# Minibinder variants against a cyclic nucleotide-binding domain protein

The target was a cyclic nucleotide-binding domain protein from Bacillota, possibly a single domain of a longer chain.

Target sequence: MDSTFKQYKKNEIIYHMEDIPQAIGIVKEGSVVIETVDFLGNVSLLSHIGFNQMFAESYALTKTPMYVYVRAVEDCTIQFLDVQALEKSPELKDQMIQILSNKNKMLSQHIFHISNKTIRNKVLSYLSFMKLETQNSTFKIPFDRQQMADYLNVERSALSKELSKMKSEGLIDYHKNTFTVYSI

The site was largely hydrophobic. Target helices supplied L92, M96, I99 and L100, along with polar Q95 and N102; strands supplied I24, I26, M54 and L81, along with polar N52 and Q53. The terminal M1 also took part.

Starting design, a 66-residue minibinder: PTAEEIIREALKGDQEKIDLMLSFAEKLKKKFPDIEDELYKDVVIVLIAAVQGGYSSVIKEFIASN

Folding the sequences together gives this model.
Amino acid sequence: MDSTFKQYKKNEIIYHMEDIPQAIGIVKEGSVVIETVDFLGNVSLLSHIGFNQMFAESYALTKTPMYVYVRAVEDCTIQFLDVQALEKSPELKDQMIQILSNKNKMLSQHIFHISNKTIRNKVLSYLSFMKLETQNSTFKIPFDRQQMADYLNVERSALSKELSKMKSEGLIDYHKNTFTVYSI
Amino acid sequence: PTAEEIIREALKGDQEKIDLMLSFAEKLKKKFPDIEDELYKDVVIVLIAAVQGGYSSVIKEFIASN
């Protein structure tokens, strides 16, 4: 099957607002950004898409007009995967939408966790979510300590200090990546 | 190239992600046995991109459900 590869120069627009994309884009070289323009013409950067990351998947799969621009921020090569073949297989298309919608859910929850102002509140927000998701007060997280710090957008030493303090206060217990949450 | 070859080449150096994607590919084919080969490969390519973007959990959920 021919995957279409296209090259773009810095600042070229790959998808315009209101385009209905026929293909999912995957960055193979360089990078792109997702941008929006408000009523007054102000540009806001929403996301940076680098090597082997995809863009426009939700718009292409649902045939929804873009509410954003996709712009090359350096010379880039994009692999385009046409979604037309999925129209012949509605059950597979629905499965792909289900798989990829869980990606968006995880991104929304990540932003919620890091929006808290204190390290303690970021940790409590994340651990409370994991307690609900696993339906257990003891659970394993998918991060080592450095990864957890990166995910919560905090410095590792500050995270470790706060976790130790929360443990001494009886709020949590932990060993490596296994956590127990008490009376949140 | 086969879906297996695509997975191994794209994720070489990361055996955990390779094993994850091989399991996904097997379960996808089992669930959709009449899938056209080129479409099957394209789905695998999309989900490799998701795994490399840090969203392996979406794949794990599919595998656990099937």

The binder met this site mainly through its third and fourth helices. None of these binders was made or assayed; all structures and effects on binding are predictions. Each candidate was built from, and compared with, the incumbent, the best design up to that point.

## D42W, V43W and I45S

D42W, V43W and I45S together were predicted to be very harmful. These third-helix residues had rested against target M1, M96 and L81, respectively, and the candidate could not be placed reliably. Two adjacent tryptophans may have crowded the interface, but no single mutation could be blamed.

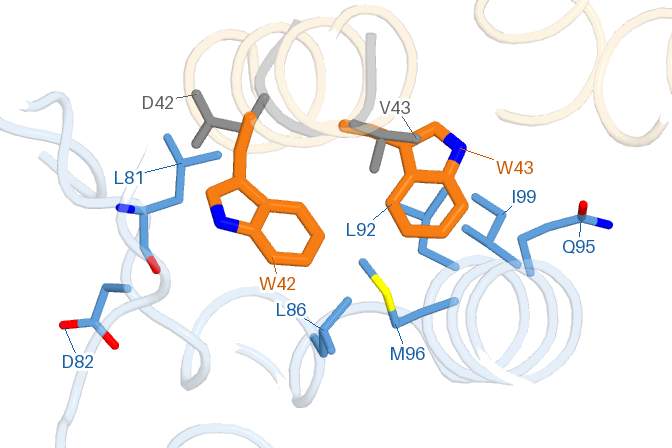
D42W and V43W near target L81, L92 and M96, with old side chains gray, new ones orange and target residues blue. Throughout, dashed lines are the polar contacts of just the one model drawn; the text goes by what most predictions agree on, which may be fewer bonds.

## V58G

With V58G, computed binding went up sharply, and the candidate became the incumbent. The fourth-helix valine had lain against target I99, N102 and K103; glycine only grazed I99 and N102, and binder L47 lost contact with target M96. Reduced contact does not itself explain a gain, but removing the side chain may have let the helix settle more comfortably.

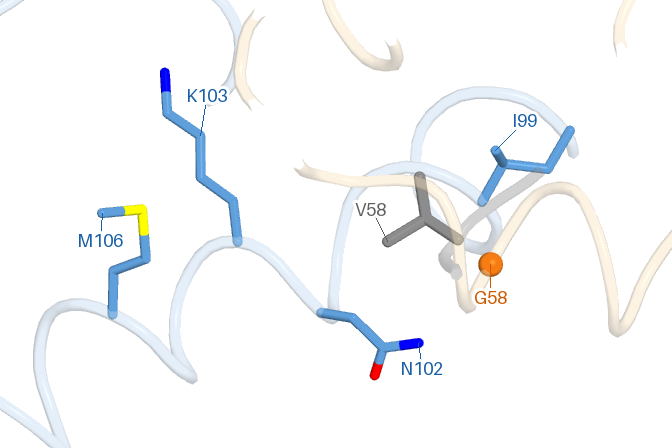
V58G beside target I99, N102, K103 and M106.

## D42S

D42S was predicted to be strongly deleterious. In the incumbent, this third-helix aspartate touched target M1 and hydrogen-bonded to its backbone; with serine, no dependable complex emerged. Serine, shorter and uncharged, probably could not replace the carboxylate at the target's amino terminus.

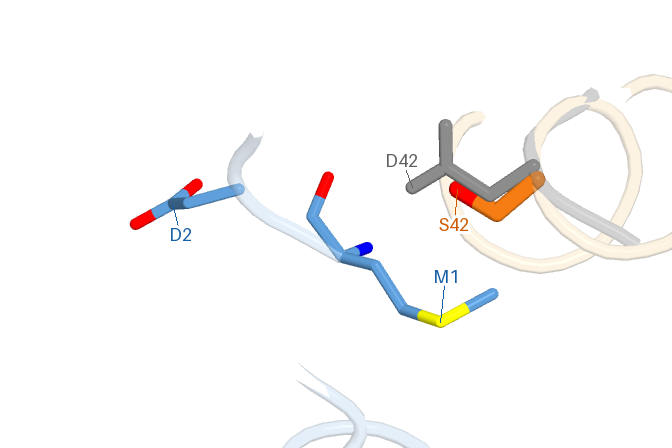
D42S overlaid on the incumbent's pose, near target M1 and D2.

## L47M

L47M was predicted to boost binding and was carried forward. From the third helix, leucine had contacted target I99 and L100; methionine kept both and also reached M96. Its flexible, unbranched side chain plausibly followed this hydrophobic surface more closely.

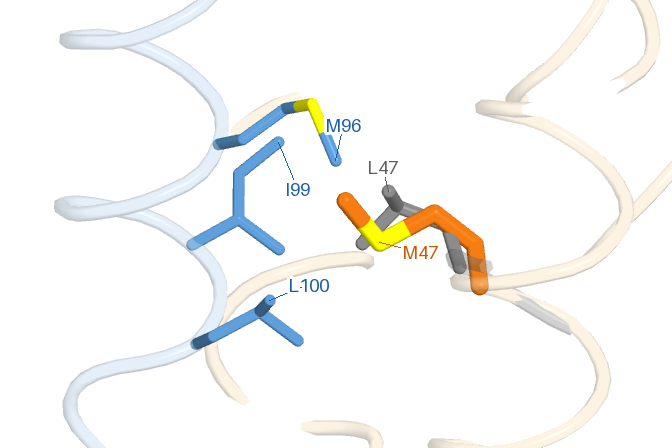
L47M against target M96, I99 and L100.

## L28Q, V46L and M47F

Computed binding went down steeply with L28Q, V46L and M47F. Binder L28, in the second helix, had brushed target L92, while V46 and M47 covered the hydrophobic patch around target M96. The candidate's placement was uncertain. Enlarging two central residues may have overfilled the interface, although the glutamine could also have contributed.

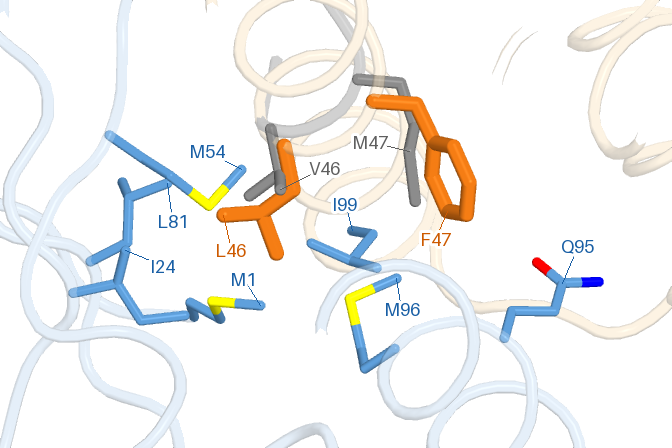
V46L and M47F among target I24, M54, M96 and I99.

## V46E

V46E was predicted to diminish binding greatly. The third-helix valine had nestled among target I24, M54 and M96, and glutamate left no credible bound arrangement. Burying a carboxylate among nonpolar side chains would probably strip it of water without offering a compensating partner.

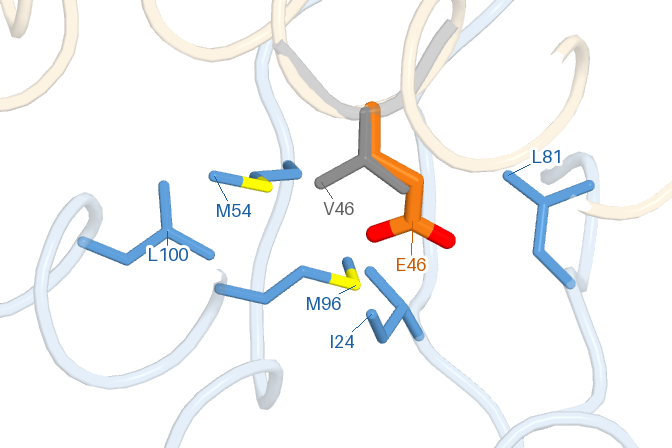
V46E superimposed on the incumbent's pose, with target I24, M54 and M96.

## V43R

For V43R, the predicted effect was severely harmful. One helical turn from binder V46, this valine had contacted target L92 and M96; the arginine variant could not be positioned with confidence. A long, charged side chain seemed ill suited to this close hydrophobic contact, and excess size would also fit the earlier result involving tryptophan.

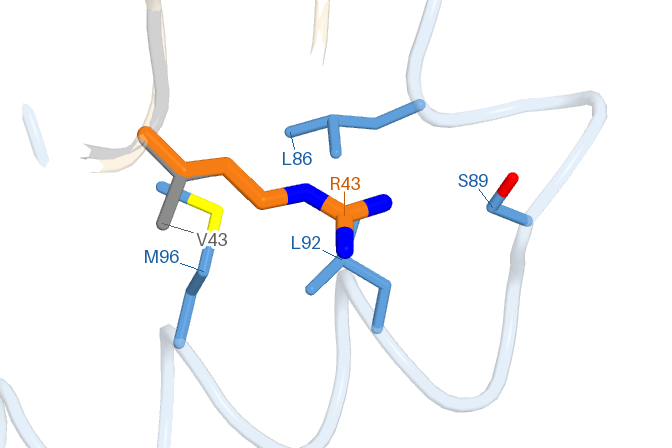
V43R laid onto the incumbent's pose, near target L86, S89, L92 and M96.

## L28F

L28F sent computed binding far down. Phenylalanine made fuller contact with target L92 than the second-helix leucine had, but binder V46 lost contact with target I24. The ring may have gained its local contact by disturbing the fit at the center.

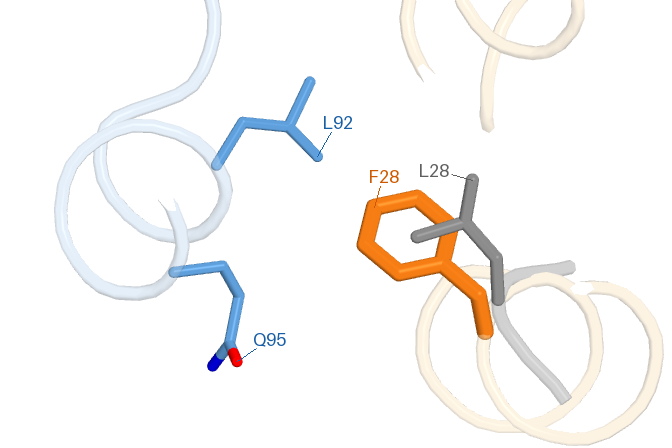
L28F beside target L92 and Q95.

## I59Y

I59Y was predicted to be highly deleterious. The fourth-helix isoleucine had only skimmed target I99, whereas tyrosine lay against it; meanwhile, binder Y55 parted from target M106. The larger ring may have shifted the fourth helix and the preceding loop.

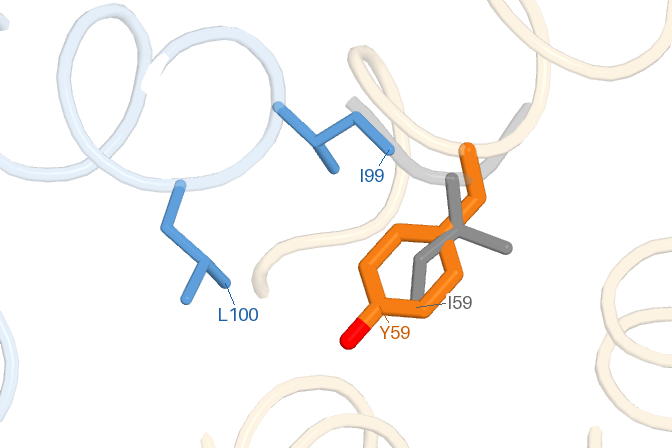
I59Y near target I99 and L100.

## Q52N, Y55N and S57E

The combination of Q52N, Y55N and S57E was predicted to be beneficial, and all three entered the incumbent. At the end of the third helix, binder Q52 had simply touched target N52. Asparagine kept that contact, hydrogen-bonded to the same residue's backbone, and used its own backbone to bond with target Q53. In the following loop, Y55N exchanged contacts with target K103 and M106 for contact with N102 and a hydrogen bond to the L100 backbone.

In the fourth helix, S57E gave up a hydrogen bond to target N102, and elsewhere binder I45 drew back from target L81. The new hydrogen bonds plausibly outweighed these losses, but no mutation's share was isolated.

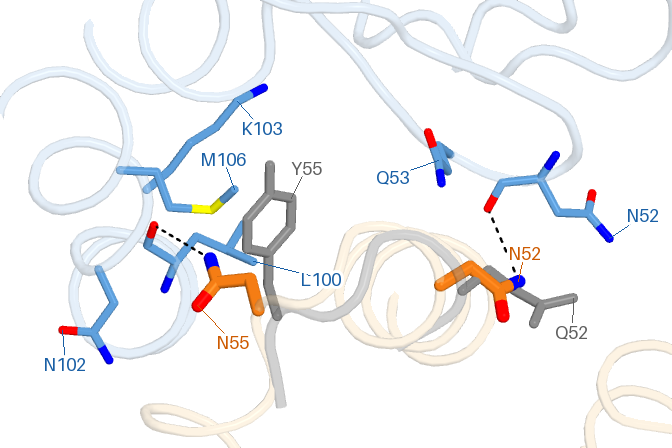
Q52N and Y55N with target N52, Q53, L100, N102, K103 and M106.

## N52S, G54N and F62M

Together, N52S, G54N and F62M were predicted to diminish binding severely. Serine still touched target N52 but lacked the asparagine's hydrogen bonds. Loop residue 54, previously without a steady partner, now grazed target N102 and E133. In the fourth helix, methionine retained the phenylalanine's contact with target I99 but not Q95.

Target Q95 also lost binder F32, and its hydrogen bond with binder K31 became a simple contact. Binder I35 left target L92, while binder L39 and I45 gained target L86 and L81. The lost hydrogen bonds may have mattered most, though the mutations were not separated.

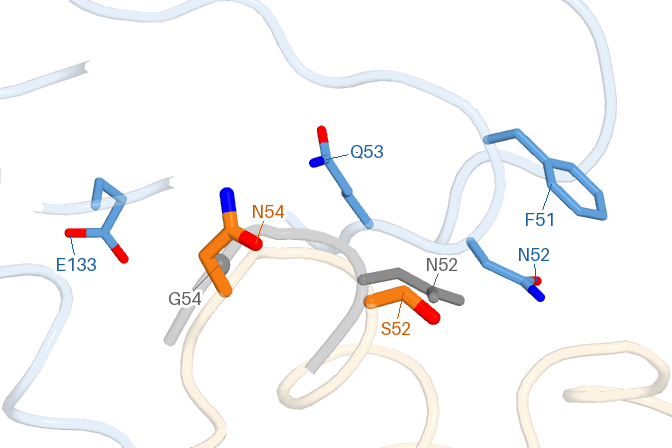
N52S and G54N near target F51, N52, Q53 and E133.

## G58L

Computed binding went down sharply with G58L. Leucine engaged target I99 more fully than glycine, and binder L39 and I45 gained contacts, but binder N52 and N55 lost their hydrogen bonds to the backbones of target N52 and L100. Taken with the original valine, this suggested that bulk here propped the fourth helix out of its best position.

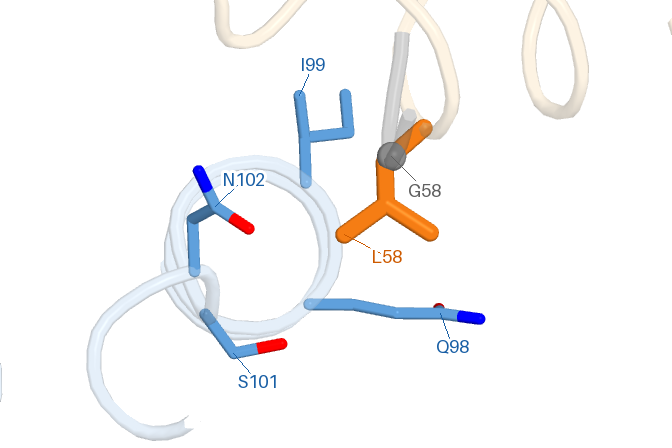
G58L beside target Q98, I99, S101 and N102.

## A49E

A49E was predicted to be very harmful. The third-helix alanine had fitted against target I26, Q53 and M54. Glutamate touched target I26 and N52 and formed a salt bridge with K28, but binder N52 lost its hydrogen bonds and packing. The charge pair apparently could not repay the disruption of a spot suited to a methyl group.

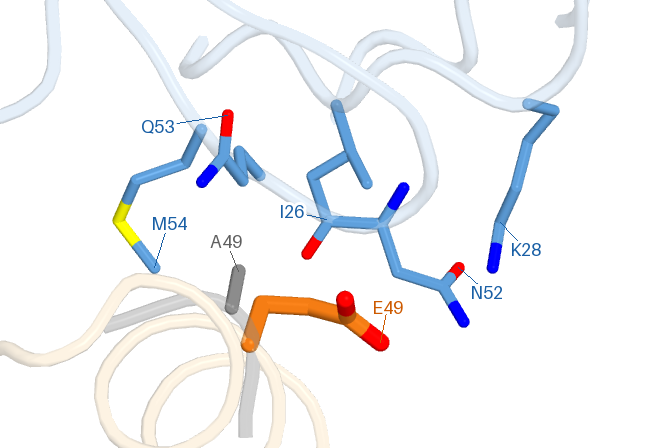
A49E among target I26, K28, N52, Q53 and M54.

## A3V

A3V was predicted to be essentially neutral and was not retained. Neither side chain at this first-helix position made lasting contact with the target, which probably explained the indifference.

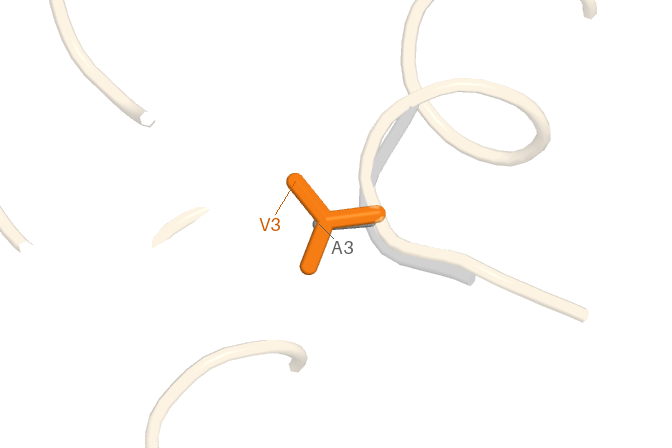
A3V, with no target residue near enough to be drawn.

## A49S

With A49S, computed binding went down by a wide margin. Serine kept target I26 and M54 but lost Q53, and the hydrogen bonds from binder N52 and N55 to the backbones of target N52 and L100 disappeared. As with glutamate, added size or polarity seemed to unsettle the polar contacts beyond it.

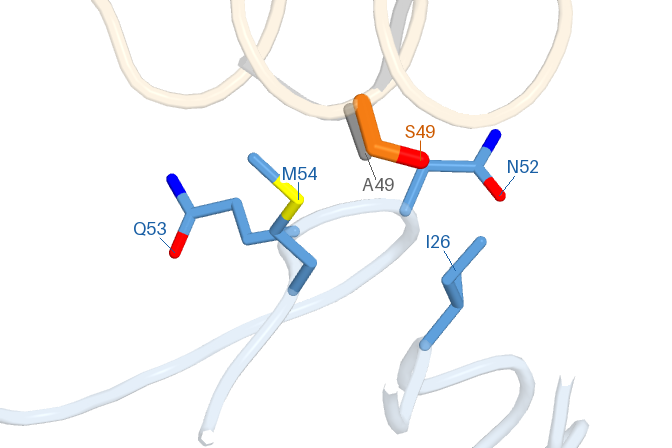
A49S with target I26, N52, Q53 and M54.

## I59S

I59S was predicted to be strongly deleterious. Isoleucine had scarcely met target I99, yet serine yielded no trustworthy complex, so target contacts did not explain the result. Given the tyrosine outcome too, isoleucine may have had the size and hydrophobicity to hold the fourth helix against the rest of the binder.

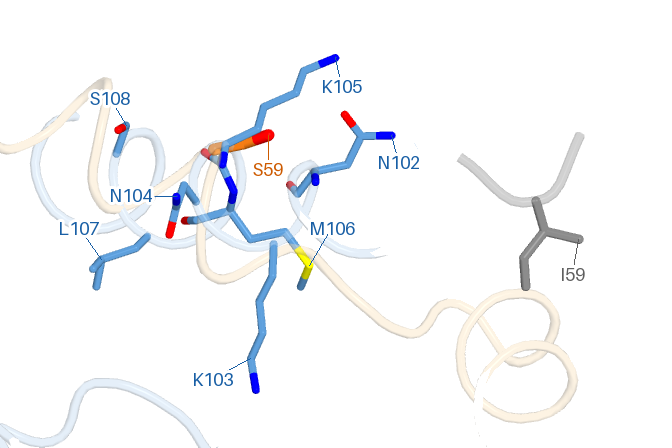
I59S overlaid on the incumbent's pose, with target residues N102 through S108.

## A10R, L39H and I45V

A10R, L39H and I45V were jointly predicted to diminish binding greatly. First-helix A10 had lightly touched target N52; in the third helix, L39 had rested on target L92, and I45 had brushed target I26 and L81. No reliable binding mode remained. A polar histidine facing leucine was one possible cause, inseparable from the other changes.

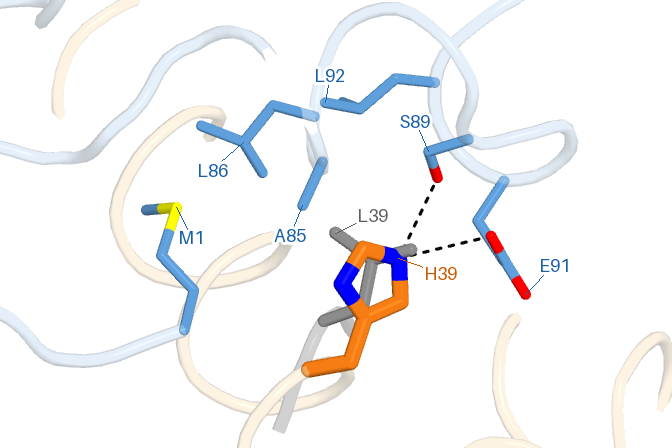
L39H near target A85, L86, S89 and L92.

## L39K, A49G and I59V

The candidate carrying L39K, A49G and I59V saw computed binding go far down, and its bound geometry was unresolved. Lysine put a charge where leucine had met target L92, glycine removed the methyl facing target I26, Q53 and M54, and valine shortened the residue near target I99. Any of these losses of hydrophobic fit could have contributed.

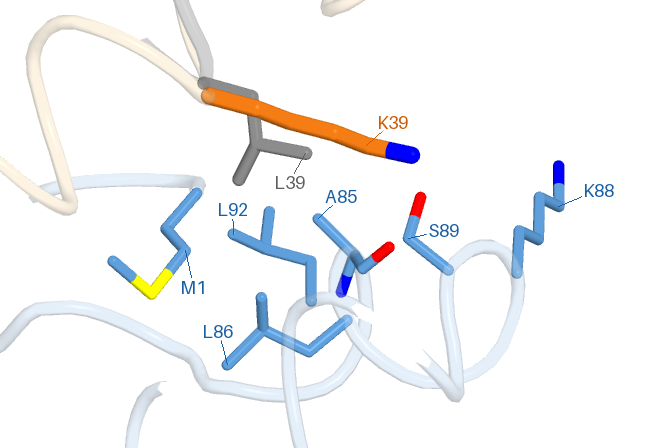
L39K superimposed on the incumbent's pose, near target L86, K88 and L92.

## The resulting design

The best design carried L47M, Q52N, Y55N, S57E and V58G. Its computed binding was far above that of the starting design, and its interface was modelled with confidence.

Final sequence: PTAEEIIREALKGDQEKIDLMLSFAEKLKKKFPDIEDELYKDVVIVMIAAVNGGNSEGIKEFIASN

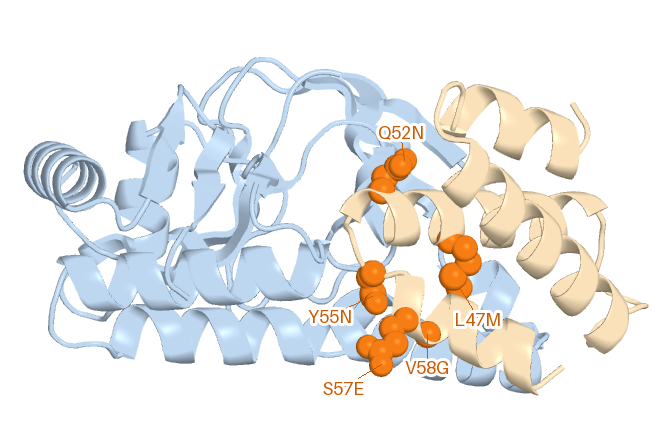
The whole final complex, with the target pale blue, the binder pale orange and side chains that differ from the start as orange spheres.

## What this target wants from a binder

The predictions favored a closely fitted hydrophobic face on the binder's third helix: L39 and V43 against target L92, V46 among target I24, M54 and M96, flexible M47 across target M96, I99 and L100, and small A49 against target I26. Aromatic binder residues F24, F32 and F62 extended this cover along the target helix bearing Q95 and I99.

Around that core, the favored design hydrogen-bonded to the target backbone through binder D42, N52 and N55, and to target Q95 through binder K31. Among the residues tried, glycine was preferred at binder position 58 and isoleucine at 59.

The predictions disfavored charge at binder positions 43 and 46, polar replacements at 49, serine at 42 or 59, and added bulk at 28, 58 or 59. A new local contact was generally a poor trade when it cost central packing or the hydrogen bonds to the target backbone.